Researcher: The target is the bacterial septation protein SpoVG: MRPKAKKQQQNQERKEVSKMFEVSRIHRIEGNDTLKAFVDIKVADCVLIKGLRVMATKDDTLFVAMPSQKAEDGKYYPTVKPLSKEANQELQDAVLAAYNE
The starting antibody Fv is: VH: QVQLQQSGPRLVRPSQTLSLTCAISGDSVSSSTSSWSWIRQSPSRGLEWLGRTFYYGQWYNDYAVSVKSRITVNPDTSRNQFTLQLNSVTPEDTALYYCARSKGTPTYPIESDFDYWGQGTLVTVSS VL: QSALTQPASVSGSPGQSITISCTGTSSDVKITEDVNWYQQHPDKAPKVLLYEVSQRPSGVSSRFSGSKSGNTASLTISGLQAEDQADYHCSSVLRNGKIVFGGGTKLTVL

This is the structural model for those sequences.
């Protein structure tokens, strides 16, 4: 494998990863211990998902919750689901990196 | 049909507090899918979003950086209205003030387009 | 010194198409997918024409269309009519969630 071709392949892979989940809007919430922000993301530069939430646990650990809808039973059910643990982790990392910047 | 009716004084002296009220019909100020904003317009600055209040499990406020130290937007659920208070006004606060609604969804309660506007109140800040 | 830059004025003749641009002024003012356009006639409140870049509310003519490329959003009015003479405002949402407006564009129909 020639050095130029290897570099070009690595650059393309980084571009693809950087485009999978891109944060487009963050709305930070002040004065709440649990809900920290609403976030919108673009997925694969093709789909805009609105209403992800940055949440905090009691130990102040941040995580990203999927958009949810309240059902008849009063419980909230997600309307978006990452299809693998790896996809979920990549989404979590992208959103939390943007939130912390 | 949603309607927003503004009220409040049109002349305010420098250093005083500007106070305006926006009465809502056709929707509830506590709707978990609506947010309620104040926007002003002047020849020199154009349209300028000042801040909003909205209910999502609890009440939240969100204010423009330029006025954050002086502004309060409060809901009044018993009268189905919301208010603007802008402290320590100067002649630069002279503007046409609007209240406006933004309609979201159950999964995203805050949006950025304003589908209903009040009639506008021209507030002059002058000695 | 608006966070979104619009041309101060544009003009066109009846039947023509015109385009009004809206561009973020710095790297911290990036045009998001929440681009909205408003029409404002004299002595009236603004009226939303487009939201989310290109979506038309019920009752808005299909002559109004929107697009976005990079950090520039565009409003296109086709089949220009005398009643289109008005001020046009863009708005967007910054990364920090704050709503901002462009400086506005006066459209004159010749």
């Amino acid at each position: 494998m020639r050095p130029k071709a290897k570099k070009q392949q690595q650059n393309q892979e980084r571009k693809e990863v950087s485009k999978m989940f891109e944060v487009s809007r963050i709305h930070r919430i002040e004065g709440n211990d649990t809900l920290k922000a609403f976030v919108d993301i673009k997925v694969a530069d093709c789909v805009l998902i609105k209403g992800l939430r940055v949440m905090a646990t009691k130990d102040d650990t941040l995580f990203v919750a999927m958009p949810s809808q309240k059902a008849e039973d009063g419980k909230y059910y997600p309307t978006v689901k990452p299809l693998s643990k790896e996809a979920n982790q990549e989404l979590q990392d992208a959103v939390l990196a943007a939130y912390n910047e | 049909q949603v309607q927003l009716q503004q009220s409040g004084p049109r002349l305010v002296r420098p250093s005083q507090t500007l106070s305006l009220t926006c009465a809502i019909s056709g929707d509830s100020v506590s709707s978990s899918t609506s947010s309620w904003s104040w926007i002003r317009q002047s020849p020199s600055r154009g349209l300028e979003w000042l801040g909003r209040t909205f209910y999502y499990g609890q009440w939240y406020n969100d204010y423009a950086v330029s006025v954050k130290s002086r502004i309060t937007v409060n809901p009044d659920t018993s009268r189905n209205q919301f208010t603007l208070q802008l402290n320590s006004v100067t002649p630069e606060d002279t503007a046409l003030y609007y209240c406006a609604r933004s309609k979201g969804t159950p999964t995203y309660p805050i949006e950025s387009d304003f589908d209903y506007w009040g009639q506008g109140t021209l507030v002059t800040v002058s000695s | 010194q608006s966070a979104l830059t619009q041309p101060a004025s544009v003009s066109g003749s009846p039947g023509q198409s015109i385009t009004i641009s809206c561009t973020g002024t710095s790297s911290d003012v990036k045009i998001t997918e929440d681009v909205n356009w408003y029409q404002q006639h004299p002595d009236k409140a603004p009226k939303v024409l487009l939201y989310e870049v290109s979506q038309r509310p019920s009752g808005v003519s299909s002559r109004f269309s929107g697009s976005k490329s990079g950090n520039t959003a565009s409003l296109t009015i086709s089949g220009l009519q005398a009643e289109d003479q008005a001020d046009y405002h863009c708005s967007s949402v910054l990364r920090n969630g704050k709503i901002v407006f462009g400086g506005g564009t006066k459209l004159t129909v010749l």
Where do they meet?

Modeller: Mainly on the target's strands, where Phe38 and His27 lie near the charged Arg25, Asp40 and Lys50, and on the loop from Ile29 to Asn32. All structures and outcomes here are computed predictions, not assay results. Binder residues carry HC or LC, for heavy or light chain; the rest are the target's. Numbering runs sequentially along each chain. Each variant is compared with the reference, the best design so far.

Researcher: Is HC Tyr56Val with HC Pro109Gln beneficial, detrimental or neutral?

Modeller: Detrimental, by prediction. In the reference, HC Tyr56 in CDR-H2 rests against Leu35 and Phe38, and HC Pro109 in CDR-H3 also meets Phe38. The variant has no reliable pose, so lost hydrophobic packing is only an inference, and neither swap can be singled out.

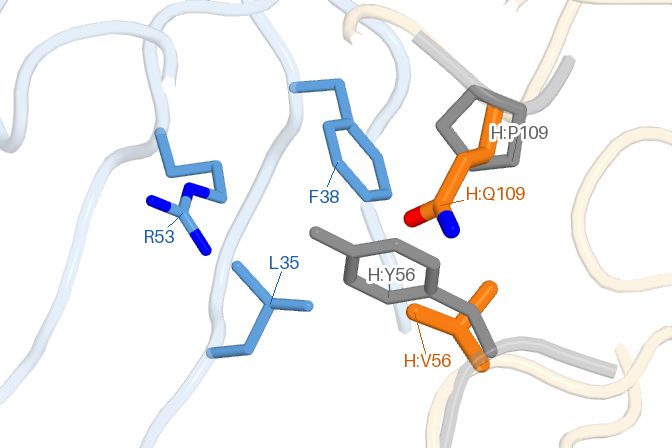
HC Tyr56Val and HC Pro109Gln near Leu35, Phe38 and Arg53, with old side chains gray, new ones orange and target residues blue. Each close-up shows one of several predicted models, with close polar atoms joined by dashes; the discussion ignores those that don't recur across predictions.

Researcher: Does HC Pro109Leu alone enhance binding?

Modeller: No, it reduces predicted binding, and no dependable pose emerges. Leucine is hydrophobic too, so proline's compact ring against Phe38, or its restraint on the loop, probably matters.

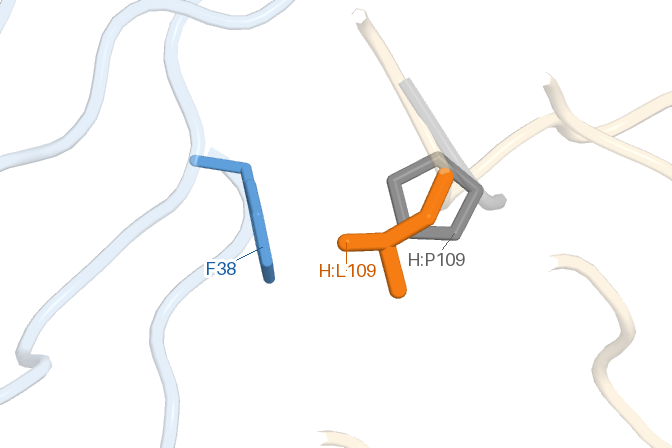
HC Pro109Leu beside target Phe38.

Researcher: With HC Tyr60Asp and LC Asn96His, would the binder hold on more firmly?

Modeller: No, less firmly, as modelled. HC Tyr60 in CDR-H2 lies against Ile29 and hydrogen-bonds to Asn32, while LC Asn96 in CDR-L3 only grazes Ile26 and Arg28. Losing the aromatic ring could be costly, but the swaps come together and the new pose is uncertain.

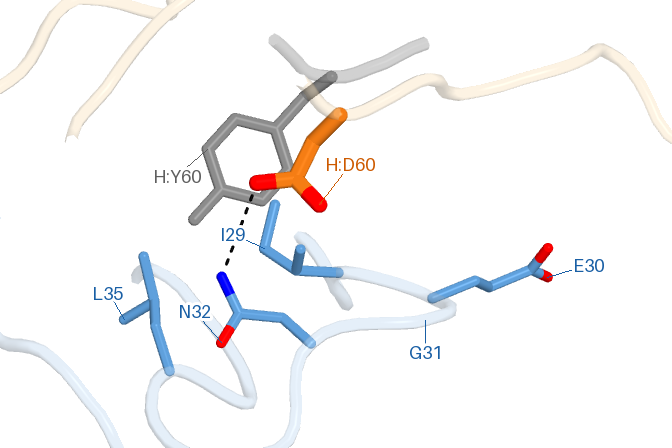
HC Tyr60Asp with target Ile29, Glu30, Asn32 and Leu35.

Researcher: Which label fits HC Pro106Asp?

Modeller: Neutral, by prediction. This CDR-H3 position trades a glancing contact with Ser68 for equally faint ones with Gln69 and Lys70, suggesting a peripheral role. The swap is not kept.

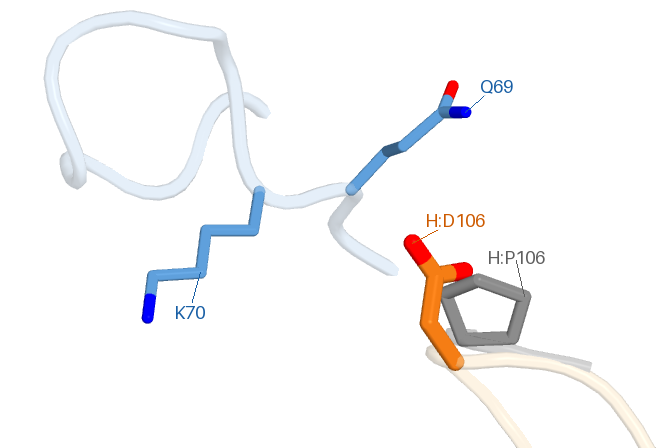
HC Pro106Asp near target Gln69 and Lys70.

Researcher: Does HC Pro106Asn with HC Pro109Trp enhance binding?

Modeller: No, predicted binding falls. The prolines that brush Ser68 and sit against Phe38 are both gone, and the binder cannot be placed with confidence. Bulky tryptophan may fit poorly, though this pair cannot establish that.

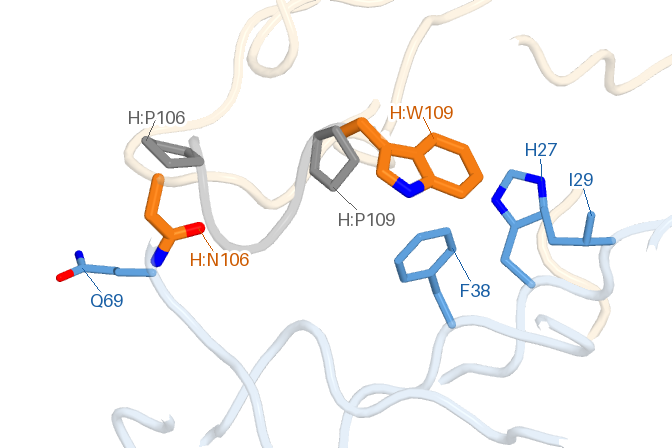
HC Pro106Asn and HC Pro109Trp with target His27, Ile29, Phe38 and Gln69.

Researcher: Would LC Glu33Arg with LC Asp34Gly give a firmer hold?

Modeller: No, a looser one is expected. These CDR-L1 acids form salt bridges, LC Glu33 with Lys42 and LC Asp34 with Arg25 and Lys50. The variant's geometry is unresolved, but reversing one charge and removing another plausibly suits this mostly basic patch badly.

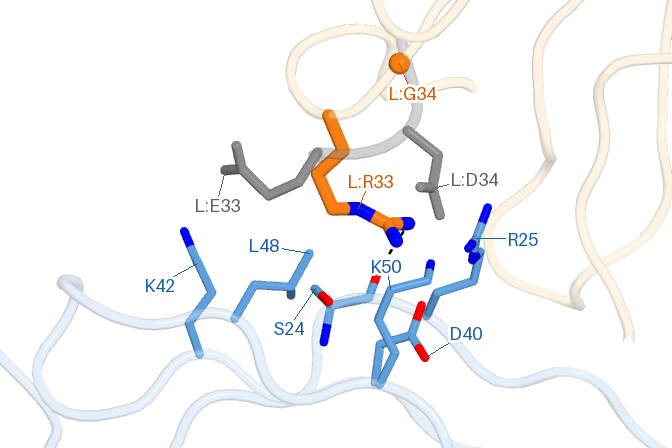
LC Glu33Arg and LC Asp34Gly with target Arg25, Asp40, Lys42 and Lys50.

Researcher: Is HC Phe54Tyr beneficial, detrimental or neutral?

Modeller: Strongly beneficial in the prediction, and it becomes the reference. The CDR-H2 phenylalanine leans on Ile29; tyrosine instead lies against His27 and hydrogen-bonds to it. The added hydroxyl probably gives the histidine a polar partner while preserving aromatic packing. HC Ile110 also gains a backbone hydrogen bond to Arg25.

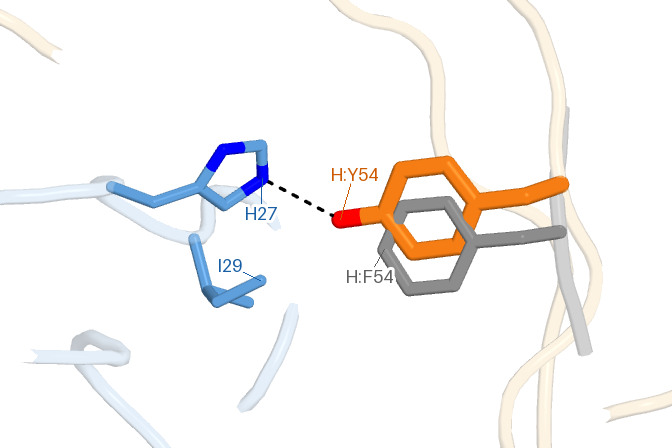
HC Phe54Tyr beside target His27 and Ile29.

Researcher: Does LC Val93Asn enhance binding?

Modeller: No, it reduces modelled binding. Both side chains contact Arg25 from CDR-L3, but valine may suit the arginine's hydrocarbon stem better than an amide does. His27 also loses its hydrogen bond with HC Tyr54, gaining others with HC Arg52 and HC Asp62.

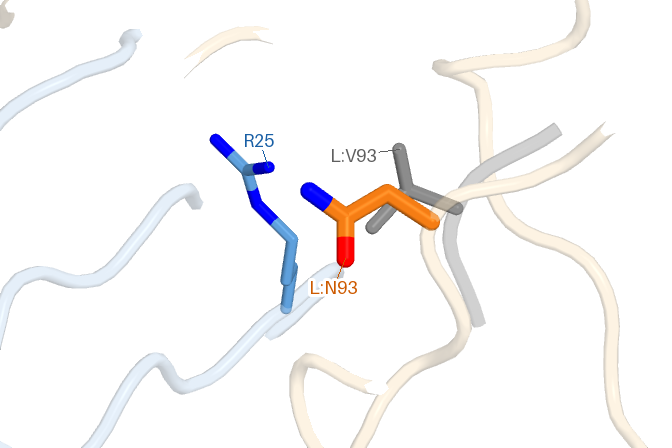
LC Val93Asn beside target Arg25.

Researcher: With LC Arg95Met, would the binder hold on more firmly?

Modeller: No, far less firmly, by prediction. This CDR-L3 arginine forms a salt bridge with Glu101 and hydrogen-bonds to the Val23 backbone. Methionine keeps the backbone pairing with Ile26 and touches Ser24, apparently too little to replace those polar links.

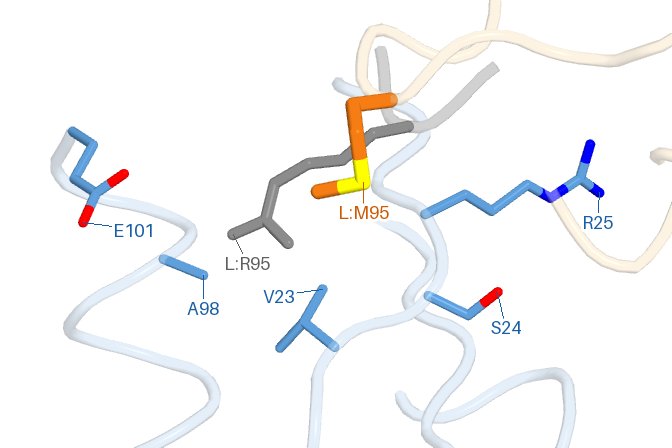
LC Arg95Met with target Val23, Ser24 and Glu101.

Researcher: How would you label HC Ile110Leu with LC Thr32Ser?

Modeller: Detrimental, as computed. In CDR-H3, leucine keeps isoleucine's contacts with His27 and Phe38 but loses both the packing and the backbone hydrogen bond at Arg25. In CDR-L1, serine gives up a faint touch on Ser24. Altered branching at HC 110 may be responsible, but it is not isolated.

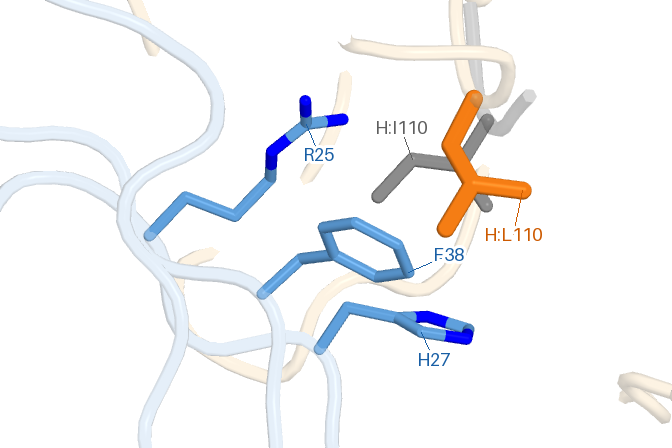
HC Ile110Leu with target Arg25, His27 and Phe38.

Researcher: Does HC Thr33Ser with LC Thr32Ser enhance binding?

Modeller: Yes, it enhances predicted binding, and both swaps join HC Phe54Tyr in the reference. HC 33, in CDR-H1, has no stable target contact before or after, LC 32 stops brushing Ser24, and LC Asp34 loses its salt bridge to Arg25. The contacts do not explain the gain, and neither swap can take sole credit.

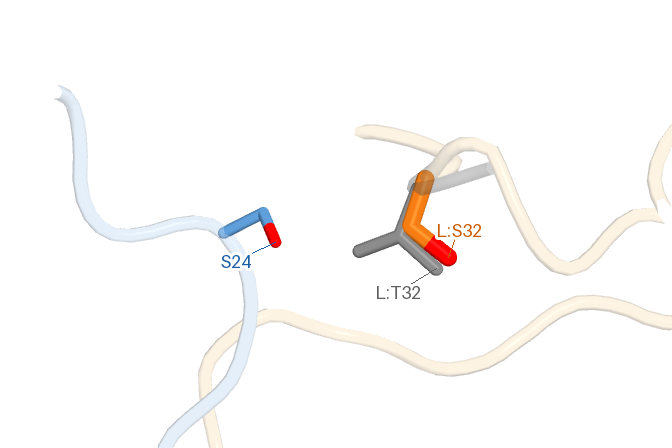
LC Thr32Ser near target Ser24.

Researcher: Would LC Glu52Gln with LC Arg95Trp tighten the hold?

Modeller: No, the modelled hold is about as firm as before, so the reference stays. In CDR-L2, glutamine touches Lys50 without glutamate's salt bridge. Tryptophan loses arginine's polar links, including the backbone bond to Ile26, but nestles against Val23, Ile26 and Ala98. That broad hydrophobic contact may compensate where methionine's does not.

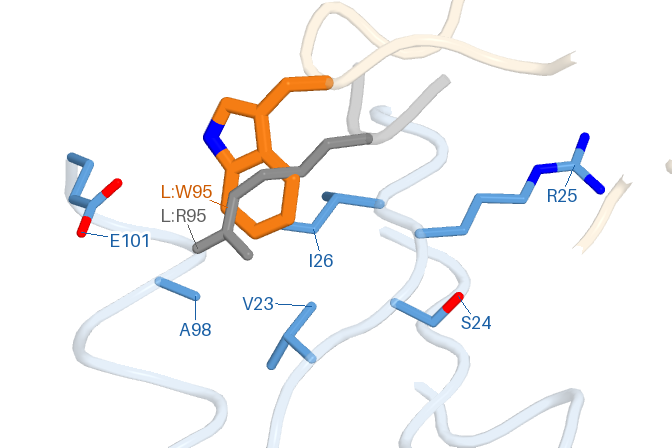
LC Arg95Trp with target Val23, Ile26, Ala98 and Glu101.

Researcher: Is LC Glu52Val beneficial, detrimental or neutral?

Modeller: Neutral in the prediction, and not carried forward. Valine drops the salt bridge to Lys50 and only skims Leu48. That bridge seems dispensable, perhaps because HC Glu111 and LC Asp34 also pair with Lys50.

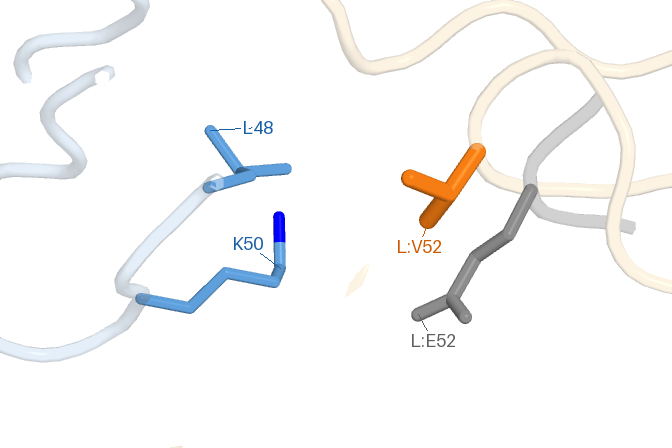
LC Glu52Val near target Leu48 and Lys50.

Researcher: Does HC Tyr56Phe with HC Tyr108Ile enhance binding?

Modeller: No, predicted binding drops sharply. HC Phe56 preserves the packing against Leu35 and Phe38. In CDR-H3, HC Ile108 still meets Lys50 and Gly51 but lacks tyrosine's hydrogen bonds to Arg25 and Asp40. Their loss is a plausible cause, although the swaps are not separated.

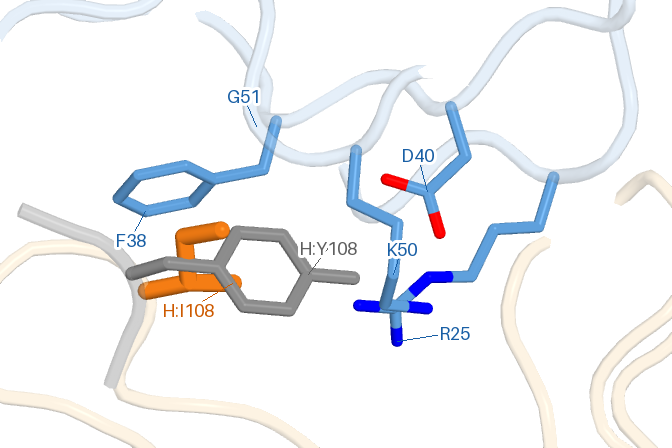
HC Tyr108Ile with target Arg25, Asp40, Lys50 and Gly51.

Researcher: With HC Thr107Phe and HC Tyr108Arg, would the binder hold on more firmly?

Modeller: No, less firmly, as modelled. Phenylalanine trades threonine's hydrogen bond to the Ser68 backbone for packing against Arg53, Pro67 and Ser68, while still touching Tyr76. Arginine forms a salt bridge with Asp40 but brings positive charge close to Arg25 and Lys50. Repulsion may outweigh the bridge, though either swap could contribute.

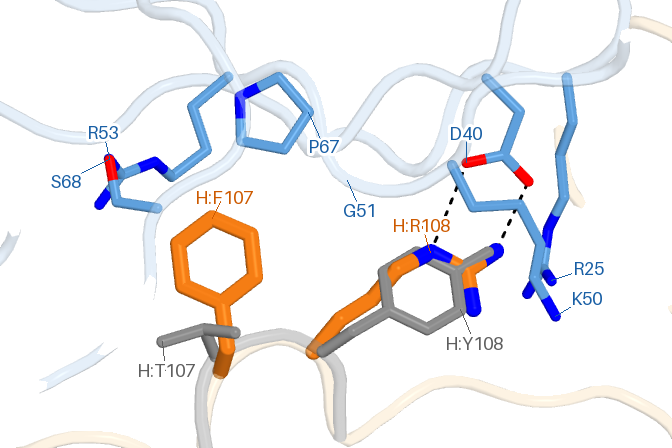
HC Thr107Phe and HC Tyr108Arg with target Arg25, Asp40, Lys50, Arg53 and Ser68.

Researcher: Which label fits HC Tyr54Phe with LC Arg95Phe?

Modeller: Strongly detrimental, by prediction. HC Phe54 loses the hydrogen bond to His27 and contacts Phe38 instead. LC Phe95 lies along Val23 to Ile26 and keeps the backbone pairing, but loses the Glu101 salt bridge and the Val23 hydrogen bond. Earlier single swaps suggest both changes could cost something.

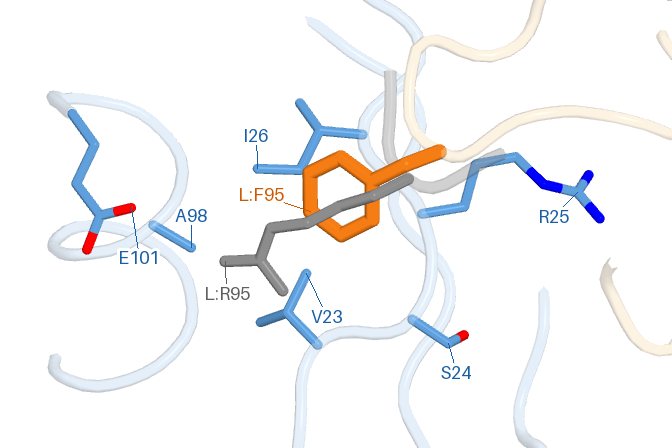
LC Arg95Phe with target Val23 to Ile26 and Glu101.

Researcher: Does HC Pro109Trp alone enhance binding?

Modeller: No, it greatly reduces predicted binding. Tryptophan abandons proline's contact with Phe38 and scarcely reaches Lys50, while neighbouring HC Tyr108 loses its hydrogen bonds to Arg25 and Asp40. Proline probably shapes the loop for both residues, consistent with every replacement tried here faring worse.

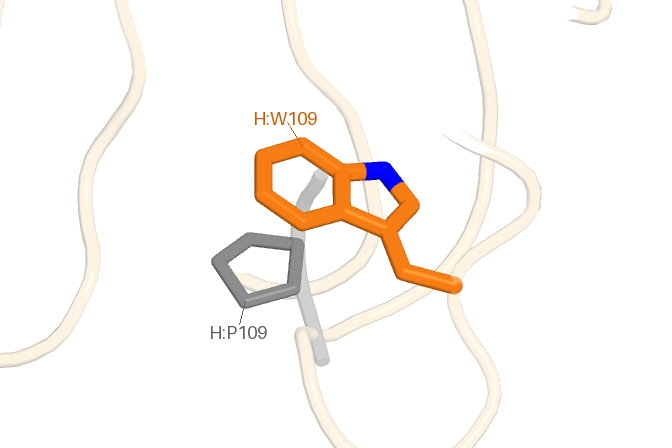
HC Pro109Trp, with the old binder superimposed on the new pose.

Researcher: Which design is best overall?

Modeller: The one carrying HC Phe54Tyr, HC Thr33Ser and LC Thr32Ser. It is predicted to bind far better than the start, with a confidently modelled interface. Its sequence is: VH: QVQLQQSGPRLVRPSQTLSLTCAISGDSVSSSSSSWSWIRQSPSRGLEWLGRTYYYGQWYNDYAVSVKSRITVNPDTSRNQFTLQLNSVTPEDTALYYCARSKGTPTYPIESDFDYWGQGTLVTVSS VL: QSALTQPASVSGSPGQSITISCTGTSSDVKISEDVNWYQQHPDKAPKVLLYEVSQRPSGVSSRFSGSKSGNTASLTISGLQAEDQADYHCSSVLRNGKIVFGGGTKLTVL

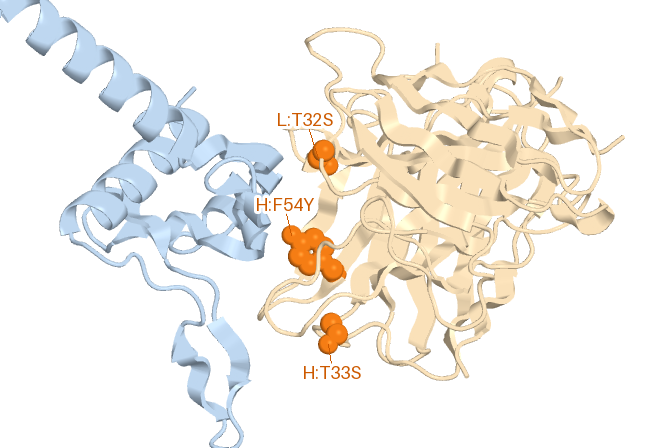
The whole final complex, target pale blue and binder pale orange, with side chains that differ from the start as orange spheres.

Researcher: What does this target want from a binder?

Modeller: The predictions favor aromatic side chains that also hydrogen-bond: tyrosine at HC 54 for His27 and, on evidence from paired swaps, at HC 108 for Arg25 and Asp40 and at HC 60 for Asn32. Around Phe38 they favor proline at HC 109, probably supported by an aromatic at HC 56 and isoleucine at HC 110.

On the light chain they favor valine over asparagine at LC 93, the acidic pair at LC 33 and LC 34 facing the lysines, and arginine at LC 95, although tryptophan there is tolerated alongside LC Glu52Gln. Serines at HC 33 and LC 32 help together for unclear reasons, while HC 106 and LC 52 allow some change. The predictions argue against adding bulk at HC 109, bringing positive charge toward Arg25, Lys42 or Lys50, and trading the central polar links for modest hydrophobic contact.